# Designing a minibinder for an acidic site on a Rieske protein

How can a small protein grip a surface crowded with aspartate and glutamate? Their carboxylates are well hydrated, so burying them is costly unless new partners replace the water. This site on a Rieske domain-containing protein mixes such groups with small nonpolar patches.

Target sequence: MLNSTAQPIIETLLEKASAGEPWRKEHLKFPSDRYCDPQYLETERRLLFNSLPQVVALSADLPNPGDTLTRECGDLDVLLTRDADQRANAFLNVCKHRSAKVMPQERSCSKRLVCPYHAWTYDLQGSLVGIPDKQSFPEMELPQDGLKQLPIHEADGLIWVTPAINGEAEFEPTLGAFADDFVNYDLENYLHWRSHHFELEMNWKLVIDTFLEPYHFASLHRDTVGPIFIPNLCHVERSGAHLREVLPRRTMLNLKESNPNEWDLVPHSALVYLLFPATVFVMQIDHVETWRVKPHPSDPSKSICDLDFYIPEEMTGDDDQEHWEKNWKLTVDTVVNEDFLAMAGVQRGLTSGAFPSINVGANEPALGMFHTILNEQIERGI

Starting binder sequence: MTPEQERGRNRHVLNLHLHRAFRLYEADPEMTLEELYDKIGDIQVKYNFPHLDEDVRRWVEEKLR

This is the structural model for those sequences.
């Protein structure tokens, strides 16, 4: 990370850690029924998930020509390809013949896309290049336009797709002030290592909420990650609709005795980015996690979350594999046994209608900022 | 890439390799502390960080406590 970015953040966190309580003065309230209301869910799906550009992959998911990947973006099934010119392409995963899924599996590598239903064949740029028994389709000349294209933007190791079937995005997505962070992470030299799929009994915002506050660490994570972090402290900044939350590790306190011109955030923090609306990107010391959250189509009490783990490509030896297995197990076991278990209970509590508002404390400013930005984005779309 | 962006990237990559080097040192009872510092020195030269010796030394000493 740039020292010019890291230094003022570390100075602020070290000052707040020394000053004691309160670290901030603001207490915010937000309506609790927004986790339970089907009409609010329909509005969120229409204005956010079915309209906005979304991070659906990293460049590291498509490292080589021929790589193909399936994703969901809003209500659309998406097919991503890396072509021979090293470009990422996005299509509807829908065959031109009779609308079957062209690629039902998540990942593949091939020079051609062959629909499993009738073997209609496409190149990696989406052109229809083969029809079995071509003489039965005498008016179809080959090659021709095949798969329906979607707007795609690849930058800073991220792949953005806009769920717009007419092939135009209203604006090009940007990280803004966070772009230099991602340039410095060197994501082109990372590998996809492992994934996990969660089907959750909670609103999509609850999954985001648990990433955006350190308040639960001392209690819920007391036997796992809680002791690693400075309690009740984070730094938060926005870039447009995106968030960066810096969660200081206790080792950050050791920087007081070092040269500020040599400071870096990554060794002494967890950096949590909310890539709006619902992709969480986490920079840990030596690996990257992405958490892609999606609402249920109609049930506000249900959501999907996909975890992907990315490792440095040079760190694939036998001793490294044991290290990644331990980190993976800690990550999955912590969220399954602690966060997601507790959040299912939170959803039941919200559904009961006991309290009209959630209370957001001064020690959870990233959570407050998320709900503020979410309200802004919904209001713009109205 | 600007010179500042390149230094930031190289610092990130340096820190990544320092953590790996220390982890492998702790896992190998036959690796000496001198061999660890030699590996760190090679990493510093590769990523153009020859002037971080005090901070690297402090980092290693902290990890060994």
């Amino acid at each position: 990370m740039l020292n010019s970015t890291a230094q003022p953040i570390i100075e602020t966190l070290l000052e707040k850690a020394s000053a004691g309580e309160p670290w901030r003065k603001e207490h915010l309230k937000f309506p609790s029924d927004r986790y339970c209301d089907p009409q609010y869910l329909e509005t969120e799906r229409r204005l956010l998930f079915n309209s906005l550009p979304q991070v659906v992959a990293l460049s590291a998911d498509l490292p080589n020509p021929g790589d193909t990947l399936t994703r969901e973006c809003g209500d659309l099934d998406v097919l991503l390809t890396r072509d021979a010119d090293q470009r990422a392409n996005a299509f509807l995963n829908v065959c031109k013949h009779r609308s079957a899924k062209v690629m039902p599996q998540e990942r593949s590598c091939s020079k051609r896309l062959v629909c499993p239903y009738h073997a209609w064949t496409y190149d990696l740029q989406g052109s229809l290049v083969g029809i079995p028994d071509k003489q039965s389709f005498p008016e179809m000349e080959l090659p021709q336009d095949g798969l329906k294209q979607l707007p795609i933007h690849e930058a800073d190791g991220l792949i953005w797709v806009t769920p717009a079937i007419n092939g135009e995005a209203e604006f090009e997505p940007t990280l803004g002030a966070f772009a230099d962070d991602f340039v410095n992470y060197d994501l082109e030299n990372y590998l996809h290592w492992r994934s996990h799929h969660f089907e959750l009994e909670m609103n999509w915002k609850l999954v985001i909420d648990t990433f955006l506050e350190p308040y639960h660490f001392a209690s819920l994570h007391r036997d796992t990650v809680g002791p690693i972090f400075i309690p009740n402290l984070c730094h938060v900044e926005r870039s447009g609709a995106h968030l960066r939350e810096v969660l200081p590790r206790r080792t950050m306190l050791n920087l007081k005795e070092s040269n500020p011109n040599e400071w870096d955030l990554v060794p002494h923090s967890a950096l949590v980015y909310l890539l709006f609306p619902a992709t969480v990107f986490v920079m840990q010391i030596d690996h990257v996690e992405t958490w892609r959250v999606k609402p249920h189509p109609s049930d506000p009490s249900k959501s999907i979350c996909d975890l992907d783990f990315y490792i440095p490509e040079e760190m694939t030896g036998d001793d490294d594999q044991e290290h990644w297995e331990k980190n993976w197990k800690l990550t999955v076991d912590t969220v399954v046994n602690e966060d997601f278990l507790a959040m299912a209970g939170v959803q039941r509590g919200l559904t009961s209608g006991a309290f009209p508002s959630i209370n957001v404390g001064a020690n959870e400013p990233a959570l407050g900022m998320f709900h503020t930005i979410l309200n802004e984005q919904i209001e713009r779309g109205i | 890439m600007t010179p500042e962006q390149e230094r930031g990237r190289n610092r990130h990559v340096l820190n990544l390799h320092l953590h790996r080097a220390f982890r492998l040192y702790e896992a190998d009872p036959e690796m000496t502390l001198e061999e660890l510092y030699d590996k760190i020195g090679d990493i510093q030269v590769k990523y153009n960080f020859p002037h971080l010796d005090e901070d690297v030394r402090r980092w290693v000493e902290e990890k060994l406590r």

All structures and outcomes here are computed predictions, with no experimental measurements behind them. The 65-residue binder meets the target mainly through its first helix. Each trial makes substitutions in the best design so far, and they carry forward only if they improve it. Substitutions always refer to the binder, and residues numbered above 65 belong to the target.

## Trial 1: R11L, V13D, R23L

In the binder's first helix, Arg11 forms a salt bridge with Glu262, Val13 grazes Asp186, and Arg23 pairs with Asp320 while resting against His323. What do R11L, V13D and R23L do together?

The variant underperforms the start by a wide margin in silico, and no reliable bound arrangement emerges. Removing two positive charges and adding a negative one probably suits this acidic surface poorly.

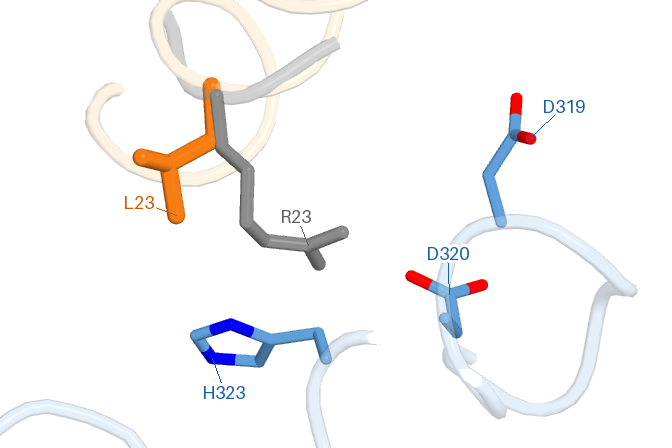
R23L is overlaid on the earlier pose near target Asp319, Asp320 and His323, with the old side chain gray, the new one orange and target residues blue. Only one of the repeated predictions is pictured each time, with dashes for its possible hydrogen bonds; the text counts only contacts that most of the models share.

## Trial 2: M1R, Q5G, G8I

Binder Met1 brushes Val183, Gln5 hydrogen-bonds to Asp180, and Gly8 lies beside the target's Met1 and Asn184. How do M1R, Q5G and G8I fare?

They heavily underperform in silico, leaving the binder's placement uncertain. Isoleucine may crowd a tight space, and glycine may loosen the helix.

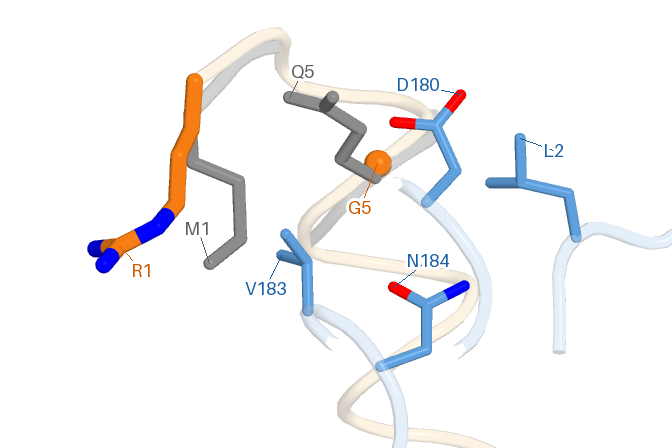
M1R and Q5G are overlaid on the earlier pose beside target Leu2, Asp180, Val183 and Asn184.

## Trial 3: N15S

Midway along the first helix, binder Asn15 hydrogen-bonds to Asp264 and lies against Pro267. What follows from N15S?

This substitution greatly underperforms in silico. Serine only skims both partners, and the binder's third helix loses contacts with Ser258 and Asn254. Though polar, serine is probably too short to replace the amide.

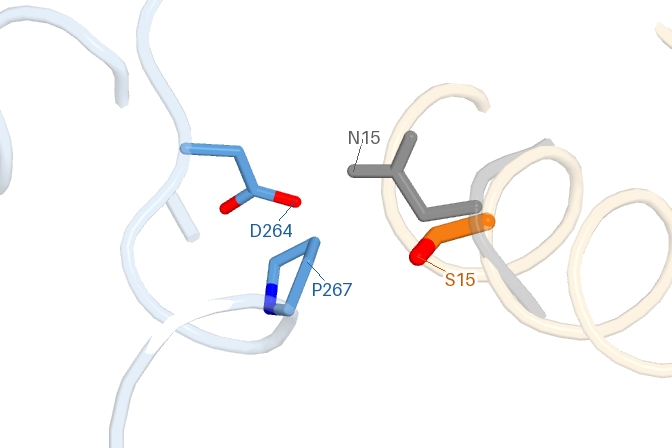
N15S is shown with target Asp264 and Pro267.

## Trial 4: H12Q, Y47E, R58K

Binder His12 nestles among Asn184, Tyr185 and Met283, hydrogen-bonding to Tyr190 and the Tyr185 backbone. On the binder's other helices, Tyr47 grazes Glu314 and Arg58 meets Ser258. What happens with H12Q, Y47E and R58K?

The combination underperforms in silico. Gln12 keeps Asn184 and Tyr185 and reaches Val266, but loses Met283 and both hydrogen bonds. Neither Glu47 nor Lys58 holds a contact. New salt bridges elsewhere apparently fail to offset these losses.

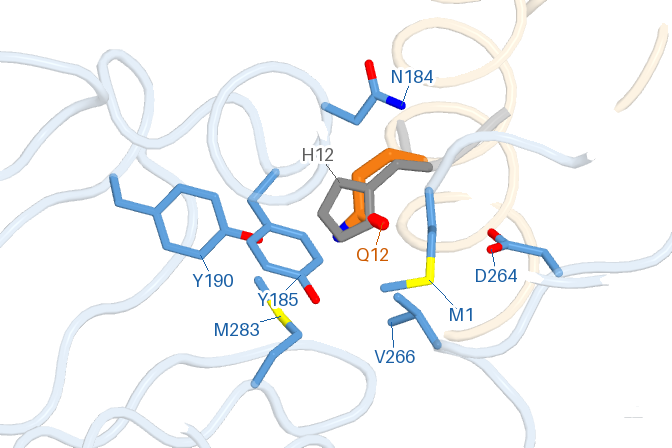
H12Q is shown among target residues including Asn184, Tyr185, Tyr190, Val266 and Met283.

## Trial 5: R9Q

Binder Arg9 forms a salt bridge with Asp186, and its backbone hydrogen-bonds to Asn184. How does R9Q compare?

In silico, it underperforms severely, with no dependable docking. Glutamine retains the backbone, so the likely loss is arginine's charge and reach.

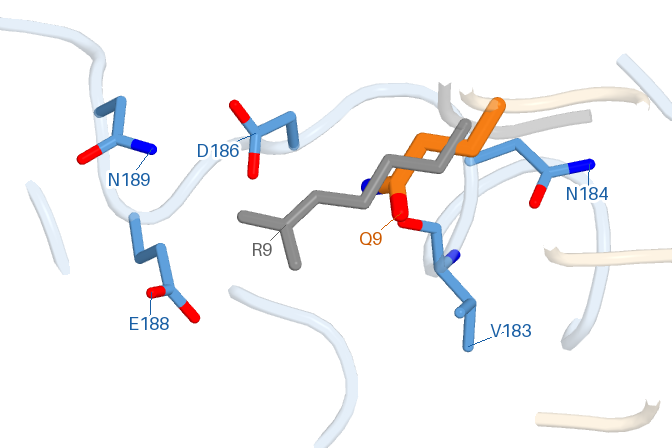
R9Q is overlaid on the earlier pose near target Asn184, Asp186 and Glu188.

## Trial 6: M1I, E4S, L24M

Binder Met1 brushes Val183, while Glu4 touches target Leu2 and hydrogen-bonds to target Ser4. At the helix's far end, binder Leu24 rests on Asp319. What is the effect of M1I, E4S and L24M?

The design underperforms by a large margin in silico and cannot be placed with confidence. Contacts at both ends of the helix may suffer, but the effects cannot be separated.

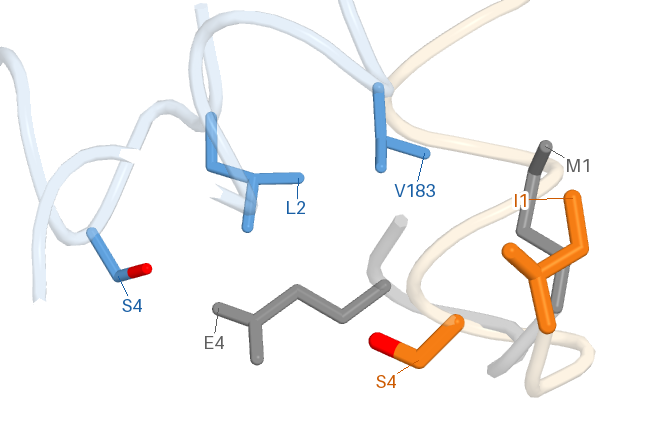
M1I and E4S are shown with target Leu2, Ser4 and Val183.

## Trial 7: G8S, R11E, L24I

Binder Gly8 sits near Asn184, Arg11 engages Glu262 and Asp264, and Leu24 meets Asp319. Where do G8S, R11E and L24I lead?

Together they strongly underperform in silico, and the complex is poorly defined. Repulsion between the new glutamate and two target carboxylates is one plausible contributor.

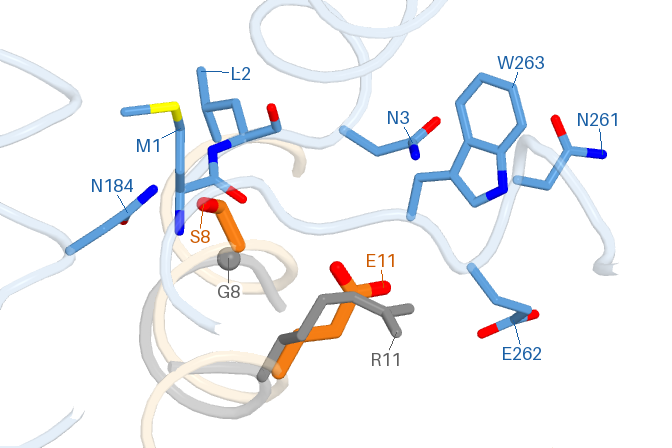
R11E and G8S are overlaid on the earlier pose near target Met1, Asn184, Asn261 and Glu262.

## Trial 8: L16H

Binder Leu16 fits against Asp286 and Pro312. What does L16H do?

Histidine badly underperforms leucine in silico, yielding no trustworthy binding geometry. A polar, rigid ring probably fits beside the proline less well than an aliphatic side chain.

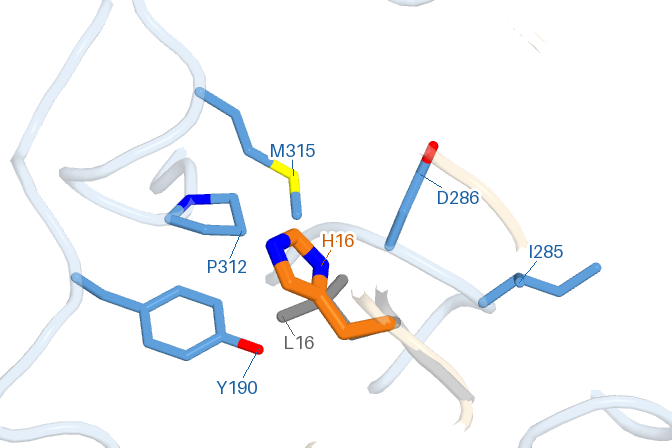
L16H is overlaid on the earlier pose near target Asp286, Pro312 and Met315.

## Trial 9: E4K, R23A, Y47M

Binder Glu4 contacts target Leu2 and Ser4, while the binder's Arg23 pairs with Asp320 and its Tyr47 skims Glu314. How do E4K, R23A and Y47M turn out?

They underperform sharply in silico, with the binder's position unresolved. Net charge becomes more positive, so the location of charges may matter more than their sum.

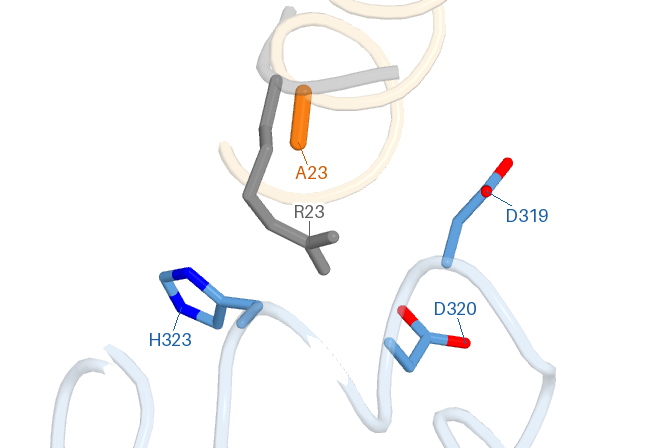
R23A is overlaid on the earlier pose beside target Asp319, Asp320 and His323.

## Trial 10: Q5M, R23P, E62D

Binder Gln5 hydrogen-bonds to Asp180, Arg23 pairs with Asp320, and third-helix Glu62 hydrogen-bonds to Asn254. What comes of Q5M, R23P and E62D?

This set greatly underperforms in silico. Met5 lies against target Leu2, Asp180 and Val183, but binder Pro23 and Leu24 disengage, and Asp62 hardly reaches Asn254. Proline may distort the helix as well as removing a salt bridge.

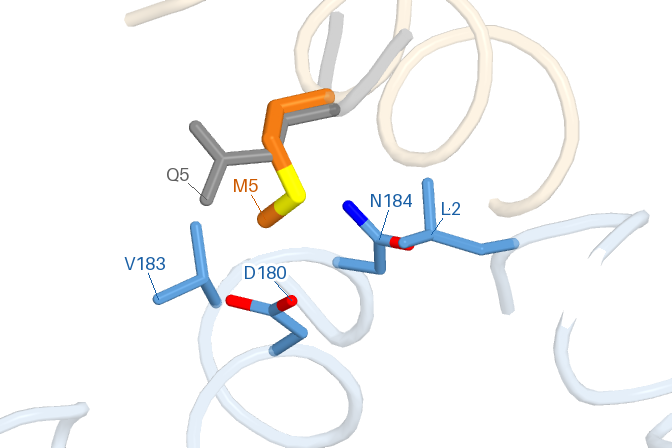
Q5M is shown with target Leu2, Asp180, Val183 and Asn184.

## Trial 11: L52F

Leu52, in a binder loop, leans on Glu262. How does L52F fare?

It roughly matches the start in silico and is not kept. Phe52 only grazes Glu262, binder Tyr47 gains a hydrogen bond to Glu314, and Glu62 releases Asn254. These changes may cancel out.

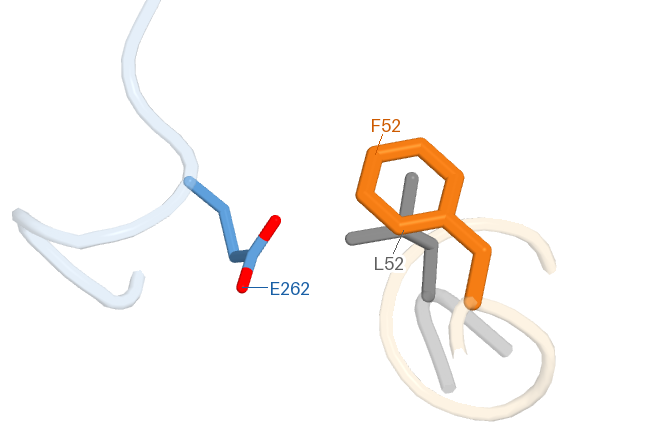
L52F is shown beside target Glu262.

## Trial 12: H12F, H17K, D55E

Binder His12 sits against Tyr185 and Met283, His17 hydrogen-bonds to Glu314 and touches Met315, and third-helix Asp55 lies near the like-charged Glu262. What results from H12F, H17K and D55E?

In silico the trio underperforms heavily, giving no convincing complex. Lysine may fit poorly where a ring sat, or glutamate may increase repulsion, but neither is tested alone.

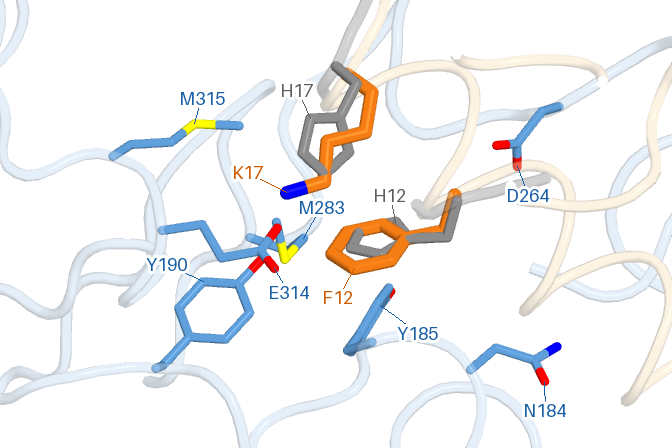
H12F and H17K are overlaid on the earlier pose near target Tyr185, Met283, Glu314 and Met315.

## Trial 13: R11Q, H12F, V13L

Binder Arg11 engages both the carboxylate and backbone of Glu262, His12 hydrogen-bonds to Tyr185 and Tyr190, and Val13 brushes Asp186. What do R11Q, H12F and V13L produce?

The variant outperforms the start in silico and becomes the best design so far. Gln11 keeps the hydrogen bond to the Glu262 backbone without the salt bridge. Phe12 gives up histidine's hydrogen bonds but retains its packing and adds Val266. Leu13 settles against Asp186, and binder Arg7 reaches the Asn261 backbone.

Better nonpolar packing plausibly helps, although no substitution can be credited alone. Since H12F also appears in trial 12, its companions probably matter.

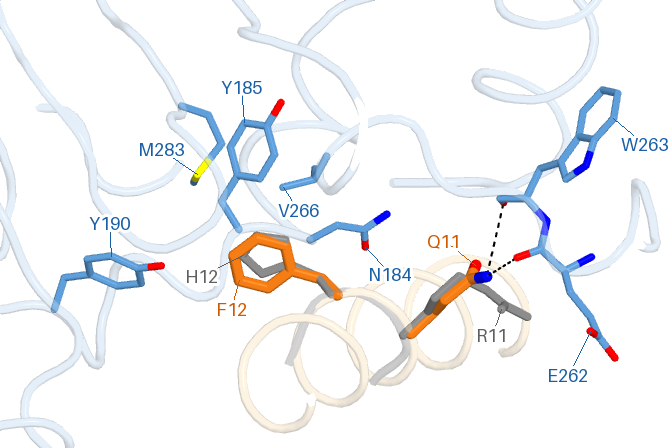
H12F and R11Q are shown with target residues including Tyr185, Glu262, Val266 and Met283.

## Trial 14: I40M

Ile40, in the binder's second helix, makes no lasting contact with the target. What happens when I40M is added?

It outperforms the best design so far in silico and carries forward. Met40 also stays off the target. Elsewhere in the binder, Arg7 gains a salt bridge and His51 a hydrogen bond to Glu262, His19 trades Asp286 for Pro267, and Arg9 loses packing against Asp186. The benefit is presumably indirect, perhaps through repacking between helices.

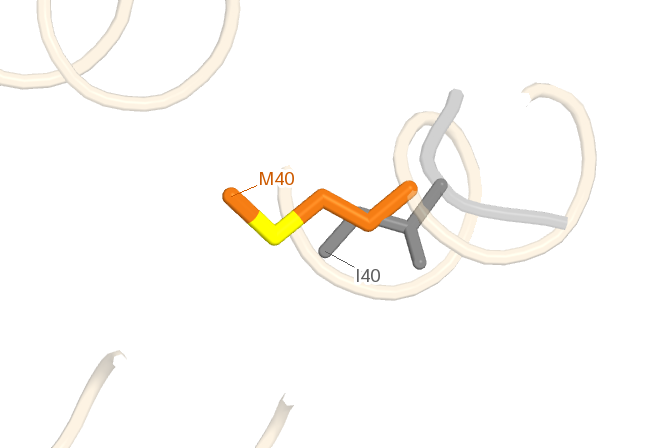
I40M is shown with no target residue close enough to draw.

## Trial 15: H17V

Binder His17 hydrogen-bonds to Glu314 and rests against Met315. How does H17V compare?

Valine underperforms by a wide margin in silico, so histidine stays. Val17 loses both partners. Some packing appears elsewhere, but binder Arg7 releases Asn261 and Glu262, and Arg9 loses a salt bridge to Glu188. Together with trial 12, this suggests that histidine's shape and hydrogen bonding help position the helix.

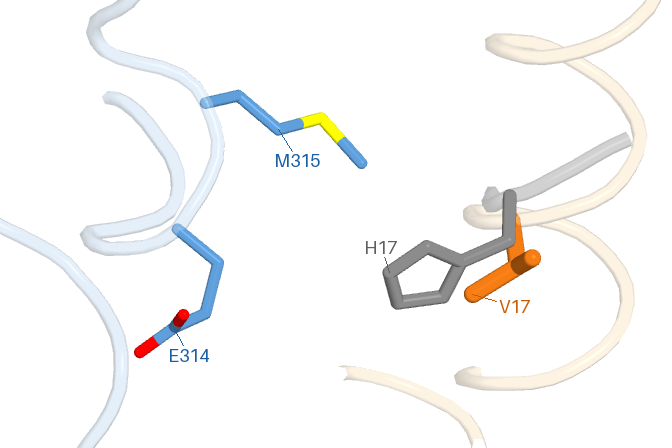
H17V is shown with target Glu314 and Met315.

## What this target wants from a binder

The best design overall comes from trial 14 and carries R11Q, H12F, V13L and I40M. It far outperforms the start in silico, with a confidently predicted interface.

Final sequence: MTPEQERGRNQFLLNLHLHRAFRLYEADPEMTLEELYDKMGDIQVKYNFPHLDEDVRRWVEEKLR

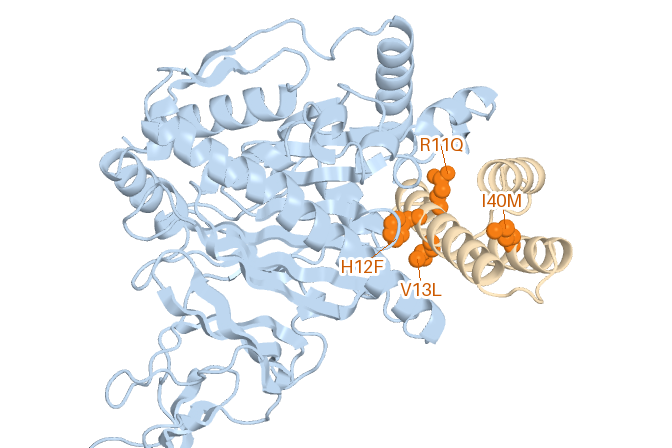
The final complex shows the target in pale blue and the binder in pale orange, with side chains that differ from the start as orange spheres.

The predictions favor a first helix with well-placed positive charges: Arg9 facing Asp186 and Glu188, Arg7 facing Glu262, and Arg20 and Arg23 facing Asp320. Single substitutions give the clearest support for keeping the binder's Arg9, the Asn15 amide at Asp264, aliphatic Leu16 at Pro312, and the His17 ring at Glu314.

As a group, a neutral hydrogen-bond donor at binder position 11, phenylalanine at 12 and leucine at 13 are also favored, while methionine at 40 helps from outside the interface. The predictions disfavor neutralizing position 9, shortening 15, putting a polar ring at 16 or removing the ring at 17. Less certainly, because these changes came only in combinations, they also disfavor acids at 11 or 13, larger residues at 8, and replacing binder Glu4 or Arg23.